Student: The target is a discoidin domain-containing protein from Actinomycetes, possibly just one domain of it: MAANAVDGDANTYWESTDNAFPQTFTLDLGSSTAVGKLVMLLPPSTSWGARTQTLSVLDSTDGSSYSTLVPSATYSFDPNTGNTATITLPAGTTTRYLQLTFTANSAWPAGQLSELQAYAP

The starting design is a 67-residue minibinder: LLRIRVTASDGSADVELFVDPSEPDSSSVERRDDPDDDDDLDVHVRFRRNPATGPWLLSIRFVRRAQ

This is the structural model for those sequences.
Amino acid sequence: MAANAVDGDANTYWESTDNAFPQTFTLDLGSSTAVGKLVMLLPPSTSWGARTQTLSVLDSTDGSSYSTLVPSATYSFDPNTGNTATITLPAGTTTRYLQLTFTANSAWPAGQLSELQAYAP
Amino acid sequence: LLRIRVTASDGSADVELFVDPSEPDSSSVERRDDPDDDDDLDVHVRFRRNPATGPWLLSIRFVRRAQ
């Protein structure tokens, strides 16, 4: 069956391996960079119903040694408000690597992202 | 050029993309084939900067395409 003919925007996502938490998603900014917040999005389609994802954010300057930047928290995604969740980073955050460690999802046994945005402070 | 890399611990993402931070709006796309999955994953990166004040936004977006 051609699932993409039914709901094209439901296919705008990355997904980790099912049933294999914890999973990490690492963004390398290429150089040490000041970052103010991260915004996570899931597909805006109503077929992507409301869910939570539990994750922490770690940072690193060398890609090997990571420190916890934002402790594990549960983030709500609601398609009625755009399926977005914001992570405000500590003031003064400057890093090259940002790593999201996913540990739970209320709707699917994997980490899921349609889009990750990083903003200047 | 600014080198942006996105990786996942299970191999579900591993792409390298480049944007030009001297441009107010720079983007690139990289396709990752998954040998364990029939779908391709396109990774789009976009870097935008306010040319007057300098605040920036980096966006990394994922699109699955059936092969």
């Amino acid at each position: 069956m051609a699932a993409n003919a039914v709901d094209g925007d439901a296919n705008t996502y990355w997904e980790s391996t099912d049933n294999a938490f914890p999973q990490t998603f690492t963004l390398d900014l290429g150089s040490s960079t000041a970052v103010g917040k991260l915004v996570m999005l899931l597909p805006p389609s109503t077929s992507w119903g409301a869910r939570t994802q539990t994750l922490s954010v770690l940072d690193s300057t060398d890609g090997s040694s990571y420190s916890t930047l934002v402790p594990s928290a549960t983030y709500s995604f609601d398609p009625n408000t755009g399926n977005t969740a914001t992570i405000t980073l500590p003031a003064g955050t400057t890093t090259r690597y940002l790593q999201l460690t996913f540990t739970a999802n209320s709707a699917w046994p994997a980490g899921q992202l349609s889009e990750l945005q990083a903003y200047a402070p | 050029l600014l080198r942006i890399r996105v990786t996942a611990s299970d191999g579900s993402a591993d792409v390298e993309l480049f944007v030009d931070p001297s441009e107010p709006d720079s983007s690139s796309v990289e396709r990752r084939d998954d040998p364990d999955d029939d779908d391709d994953l396109d990774v789009h990166v976009r870097f935008r900067r306010n040319p007057a004040t300098g605040p920036w936004l980096l966006s990394i977006r994922f699109v699955r395409r059936a092969q």

Where do they meet?

Tutor: All structures and outcomes here are computed predictions, not laboratory measurements. Two binder strands pair with the target through backbone hydrogen bonds. The first runs along target residues 24 to 30, followed by a loop near target Trp14, Thr17 and Gln23. The fifth follows target residues 114 to 120 and reaches Asn11 and Tyr13. Binder side chains cover hydrophobic target residues, including Trp14, Phe25 and Leu27.

Student: Trial 1 makes three swaps in the binder: Ala13 to Leu, Asp36 to His and Asp37 to Ser. What happens?

Tutor: It is a better predicted binder and becomes the working design, the base for further swaps. Ala13 only grazes target Trp14, whereas leucine rests against both Trp14 and Phe25. His36 just brushes target Thr17, and position 37 makes no lasting contact. The added hydrophobic packing is a plausible cause, though this trial cannot separate the three swaps.

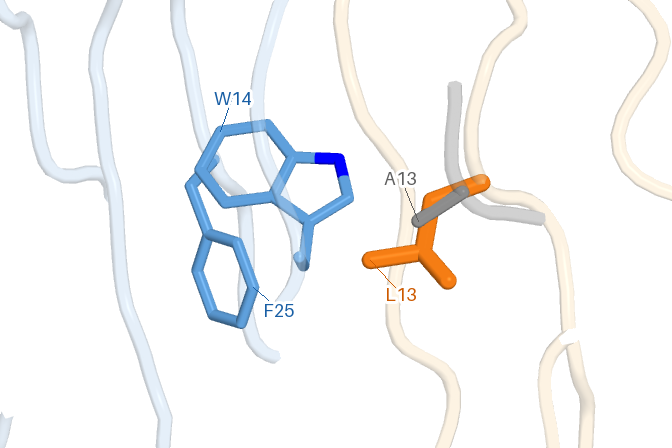
Ala13 to Leu, with the old side chain gray, the new one orange, and target Trp14 and Phe25 blue. These views use one predicted model apiece and draw its polar contacts as dashes; only those that persist from model to model count as bonds in the text.

Student: What about trial 2, Phe62 to Lys?

Tutor: It scores far below the working design. Phe62 nestles among target Tyr13, Trp14, Phe25 and Leu113, with backbone bonds to Tyr13 and Ser114. Lysine packs against only Tyr13 and Trp14 and trades those bonds for one to Thr12. Binder Arg64 also lets go of target Asn11. A flexible, charged chain probably suits this hydrophobic patch badly.

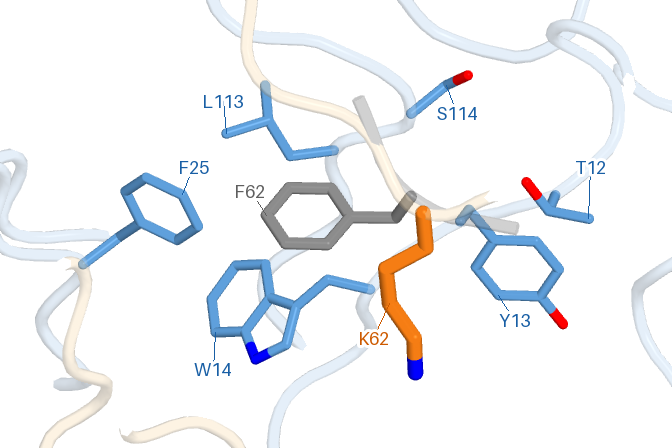
Phe62 to Lys, with target Thr12, Tyr13, Trp14, Phe25, Leu113 and Ser114.

Student: Trial 3 combines Thr7 to His, Trp56 to Phe and Leu58 to Tyr.

Tutor: That gives a poorer predicted binder. Positions 7 and 58 keep their backbone bonds, and Tyr58 adds contact with target Leu29. But the smaller ring at 56 leaves target Thr33, Ala118 and Ala120, losing the backbone bond to Ala120, and lies against Gln117 and Tyr119. That may loosen the strand's end, but any of the swaps could contribute.

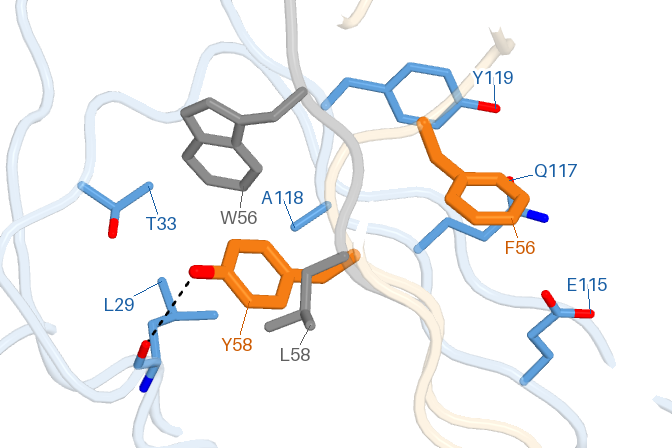
Trp56 to Phe and Leu58 to Tyr, the old binder overlaid on the new pose, near target Leu29, Thr33, Gln117 and Tyr119.

Student: And Leu58 to Ala alone, in trial 4?

Tutor: It scores below the working design. The backbone bond to target Ala118 survives, while farther along, binder Phe62 loses its bond to target Tyr13. The local contacts don't explain the drop; perhaps leucine's bulk helps seat the strand.

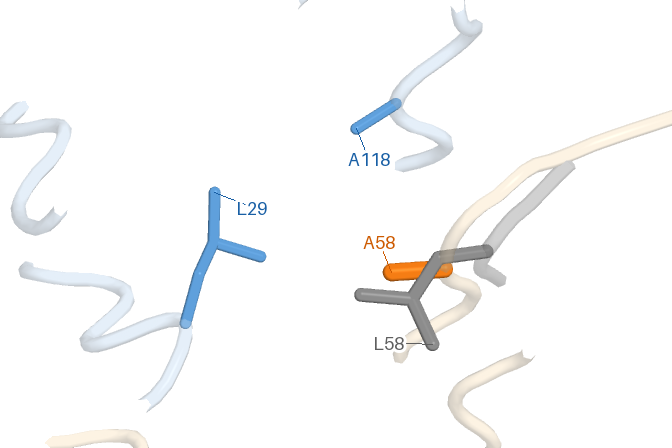
Leu58 to Ala, with target Leu29 and Ala118.

Student: Trial 5 has Arg5 to Lys and Ser12 to Lys.

Tutor: The prediction is about level, so neither is kept. Lys5 pairs with and lies against target Asp28 just as arginine does. Lys12 gives up serine's hydrogen bond to target Trp14 and merely skims Thr17, suggesting that bond is dispensable.

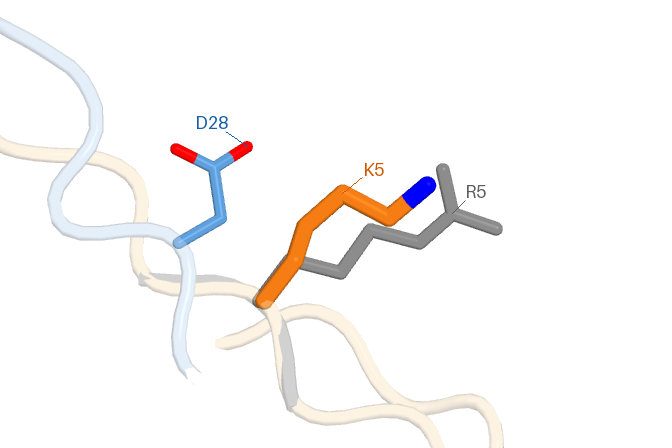
Arg5 to Lys beside target Asp28.

Student: How does trial 6 fare, with Ala8 to Gly, Leu57 to Ile and Phe62 to Asn?

Tutor: It is a far poorer predicted binder. Gly8 loses alanine's contact with target Trp14, and Ile57 keeps target Tyr119 but not Gln117. The small, polar Asn62 loses all the ring's packing and both its backbone pairings, and binder Arg64 loses hydrogen bonds too. Trial 2 makes position 62 the main suspect, without clearing the others.

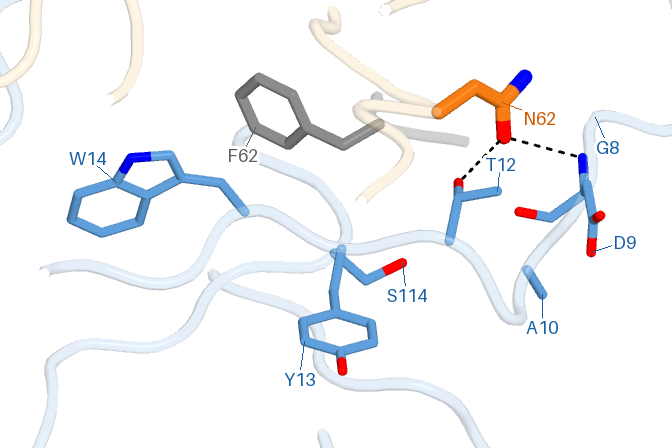
Phe62 to Asn, with target residues including Thr12, Tyr13, Trp14 and Ser114.

Student: Trial 7 brings Val6 to Tyr, Leu41 to Ile and Ile60 to Leu.

Tutor: Together they score far below the working design. Tyr6 touches target Leu27 as well as Phe25, while position 60 shifts from Leu27 to Phe25. Position 41 loses its faint contact with target Tyr13 and Trp14, and binder Arg5 stops leaning on target Asp28. Crowding between the strands is one possible reading.

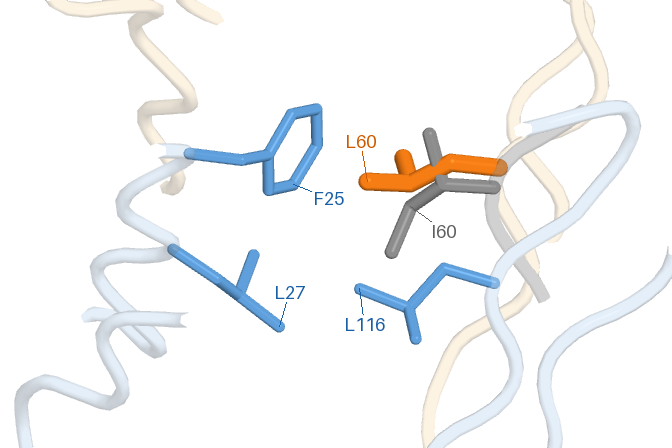
Ile60 to Leu, with target Phe25, Leu27 and Leu116.

Student: What comes of Arg5 to Asp with Phe62 to Asn, in trial 8?

Tutor: A much poorer predicted binder. Asp5 keeps its backbone bond but puts a negative charge beside target Asp28. Of phenylalanine's partners, Asn62 retains only target Trp14, and binder Arg64 parts from target Asn11. Charge repulsion and lost packing may both matter.

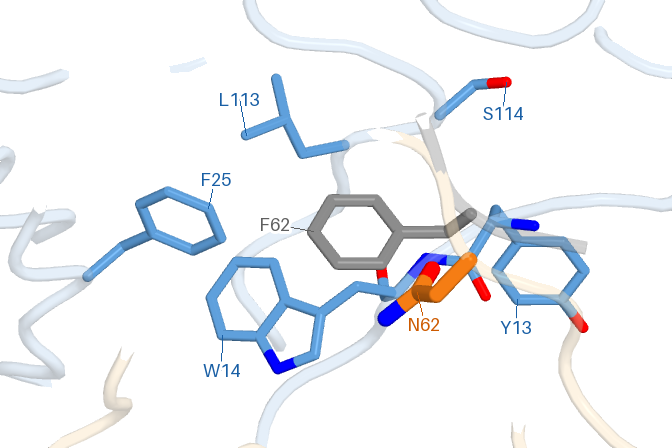
Phe62 to Asn, with target Tyr13, Trp14, Phe25, Leu113 and Ser114.

Student: Trial 9 is a single swap, Trp56 to Arg.

Tutor: It scores below the working design. Tryptophan spans target Thr33, Ala118, Tyr119 and Ala120, whereas arginine lies against Gln117 and Tyr119. The backbone bond with Ala120 passes to binder Pro55, and binder Ser59 loses its hydrogen bond to target Glu115. This end of the strand appears to slip out of alignment.

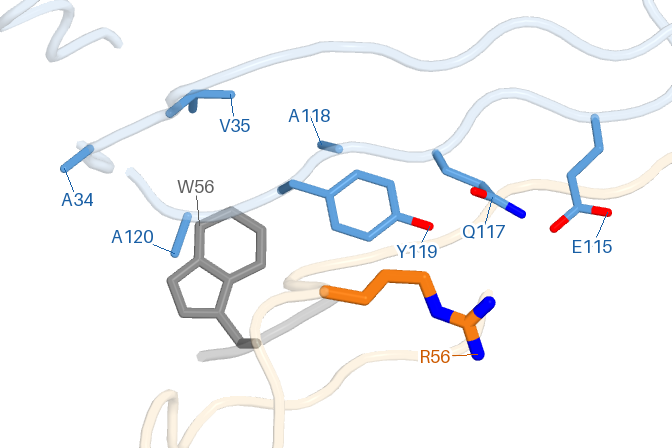
Trp56 to Arg, with target residues including Glu115, Gln117, Tyr119 and Ala120.

Student: And trial 10, Val6 to Phe with Ser12 to His?

Tutor: Predicted binding is far poorer. Phe6 adds contact with target Leu27, but His12 loses the bond to target Trp14, and binder Arg5 and Asp10 both lose packing. Since trial 5 tolerates losing Ser12, the ring at 6 is the likelier cause. As in trial 7, a bigger residue may gain a contact while displacing its neighbours.

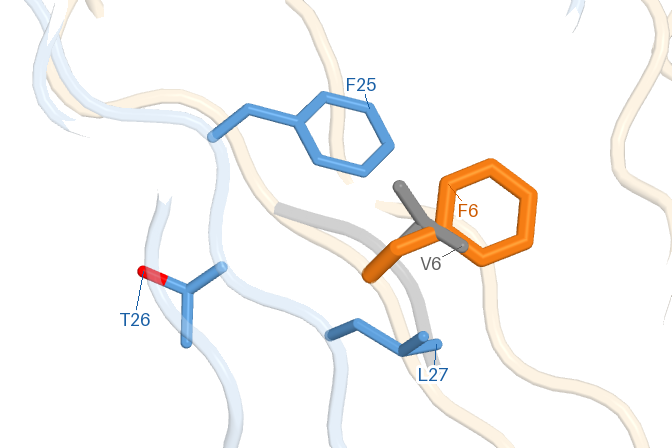
Val6 to Phe, with target Phe25, Thr26 and Leu27.

Student: What does Arg64 to Met do in trial 11?

Tutor: It makes a poorer predicted binder. Methionine holds on to target Asn11 but loses arginine's packing against Tyr13 and its hydrogen bond to that residue's backbone. Binder Phe62 loses its backbone bond there too. Methionine's side chain cannot donate hydrogen bonds, which this target loop seems to favor.

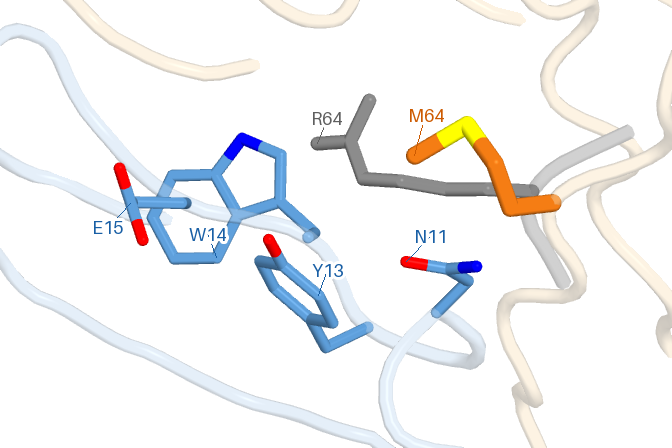
Arg64 to Met, with target Asn11, Tyr13, Trp14 and Glu15.

Student: Trial 12 changes Thr7 to Ser.

Tutor: The two score about the same, and threonine stays. Either pairs with target Thr26 through the backbone, so threonine's extra methyl group apparently matters little. Binder Val6 gains contact with target Leu27, with no evident benefit.

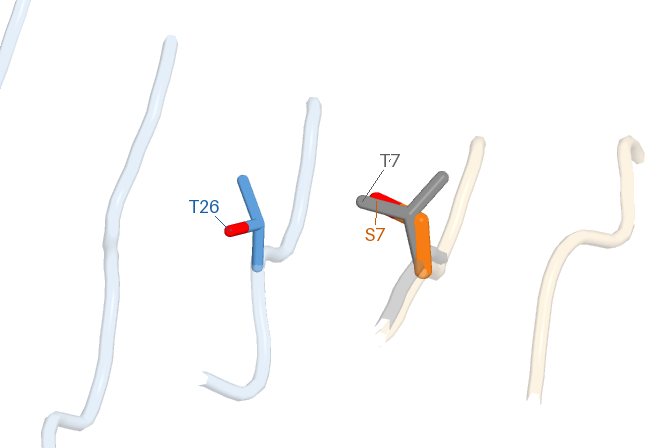
Thr7 to Ser beside target Thr26.

Student: How about Leu57 to Arg, in trial 13?

Tutor: It scores above the working design and is carried forward. Leucine touches target Gln117 and Tyr119, and arginine here touches only Tyr119, so the contacts don't explain the gain. Possibly its long stem covers the ring while its charged tip sits comfortably in water.

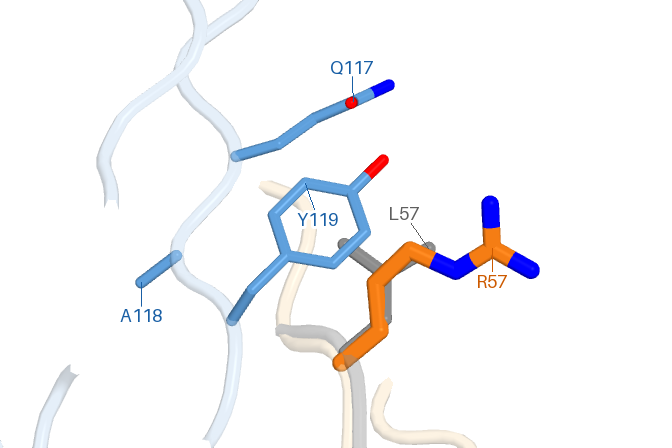
Leu57 to Arg, with target Gln117, Ala118 and Tyr119.

Student: Trial 14 reverses an earlier swap: Leu13 to Ala.

Tutor: The result is a poorer predicted binder, so leucine stays. Alanine hardly reaches target Trp14 and misses Phe25, and binder Phe62 loses contact with target Leu113. This isolates one swap from trial 1 and supports the idea that leucine helps by covering those two rings.

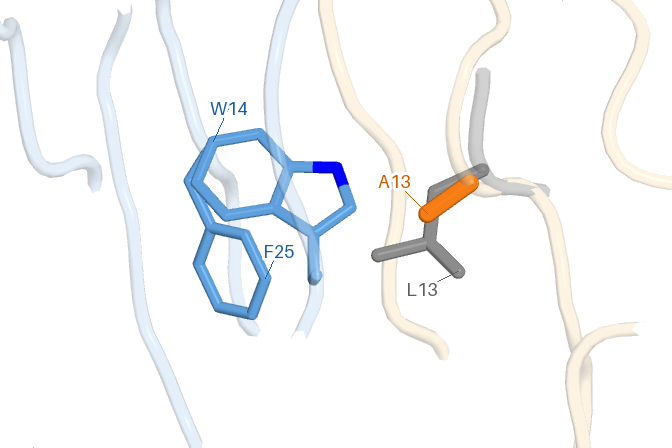
Leu13 to Ala, with target Trp14 and Phe25.

Student: Trial 15 combines Leu13 to Tyr, Ile60 to Arg and Arg64 to Val.

Tutor: It scores far below the working design. The binder cannot be placed reliably, so its new contacts are unknown. The original residues touch target Trp14 and Phe25, Leu27, and Asn11 and Tyr13, respectively. Extra bulk at 13, a buried charge at 60 and a missing hydrogen bond donor at 64 are all candidates.

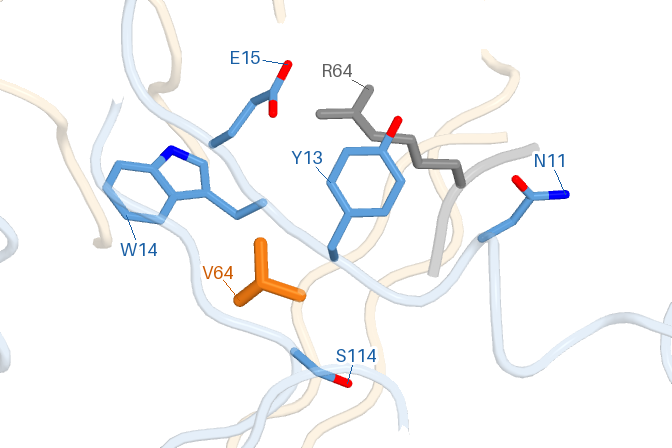
Arg64 to Val, the variant overlaid on the earlier design's pose, near target Asn11, Tyr13 and Trp14.

Student: What happens in trial 16, with Asp33 to Arg and Pro55 to Arg?

Tutor: This is a better predicted binder, and both swaps join the working design. Pro55 only brushes target Ala120, whereas Arg55 hydrogen-bonds to the backbone of target Pro121. Position 33 has no stable target contact either way. The new bond may help, as may removing a proline from a strand, but neither swap is tested alone.

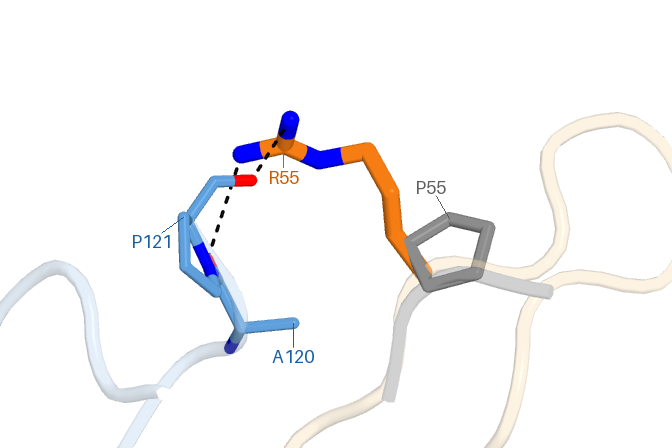
Pro55 to Arg, with target Ala120 and Pro121.

Student: Trial 17 pairs Arg5 to Lys with Arg55 to Asp.

Tutor: It comes out roughly even, and the working design stands. Lys5 again preserves the contacts with target Asp28. Asp55 loses the bond to target Pro121 and has little contact left, which casts doubt on that bond as the reason for trial 16's gain.

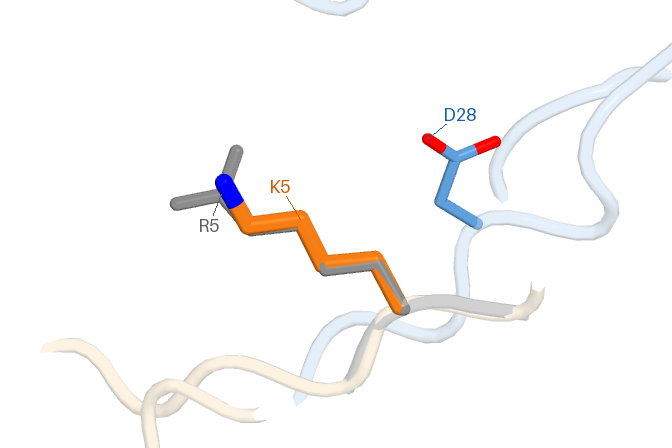
Arg5 to Lys next to target Asp28.

Student: Trial 18 repeats Trp56 to Arg, now on the current working design.

Tutor: This time it scores about the same, though tryptophan stays. Arg56 loses tryptophan's packing, and binder Arg55 and Ser59 lose their hydrogen bonds, with Arg55 nearing the like charge of target Lys37. Yet unlike in trial 9, position 56 keeps its backbone bond to target Ala120. The arginines since added at 33, 55 and 57 may let the strand stay aligned without the large ring. A swap's effect depends on its surroundings.

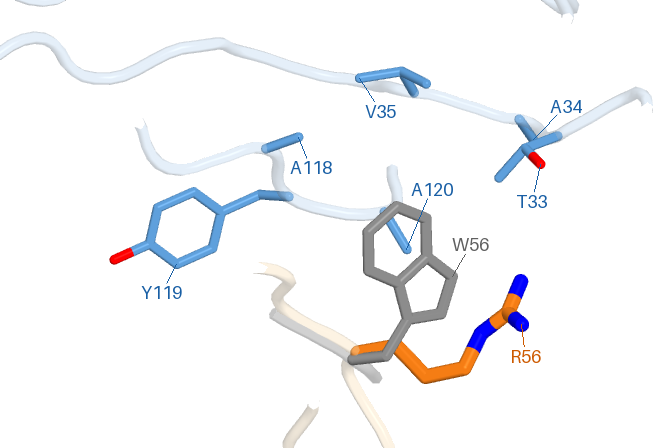
Trp56 to Arg, with target residues including Thr33, Ala118, Tyr119 and Ala120.

Student: Which design is best overall?

Tutor: The one from trial 16: LLRIRVTASDGSLDVELFVDPSEPDSSSVERRRDPHSDDDLDVHVRFRRNPATGRWRLSIRFVRRAQ

It carries Ala13 to Leu, Asp33 to Arg, Asp36 to His, Asp37 to Ser, Pro55 to Arg and Leu57 to Arg. It is a far better predicted binder than the start, with a confidently modelled interface.

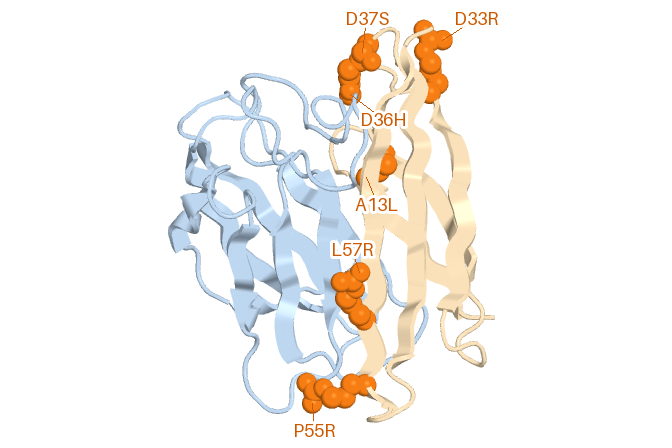
The final complex, with the target pale blue, the binder pale orange, and side chains that differ from the start as orange spheres.

Student: So what does this target want from a binder?

Tutor: The predictions favor two strands paired with the target's backbone, with well-fitted hydrophobic side chains over target Tyr13, Trp14, Phe25 and Leu27. On the binder, that means an aromatic Phe62 supported by Leu13, and probably the branched Val6 and Ile60, though those two are changed only alongside other swaps. They also favor leucine over alanine at 58, arginine at 57 against target Tyr119, and arginine at 64 to bond with the backbone of target Tyr13. Tryptophan is the safer choice at binder position 56, although arginine is tolerated when its backbone pairing holds.

There is room for lysine at 5, serine at 7, and some variety at 12 and 55. The predictions disfavor lysine or asparagine at 62 and, on the weaker evidence of combined swaps, large rings at 6, a charge at 60, or an acidic residue facing target Asp28.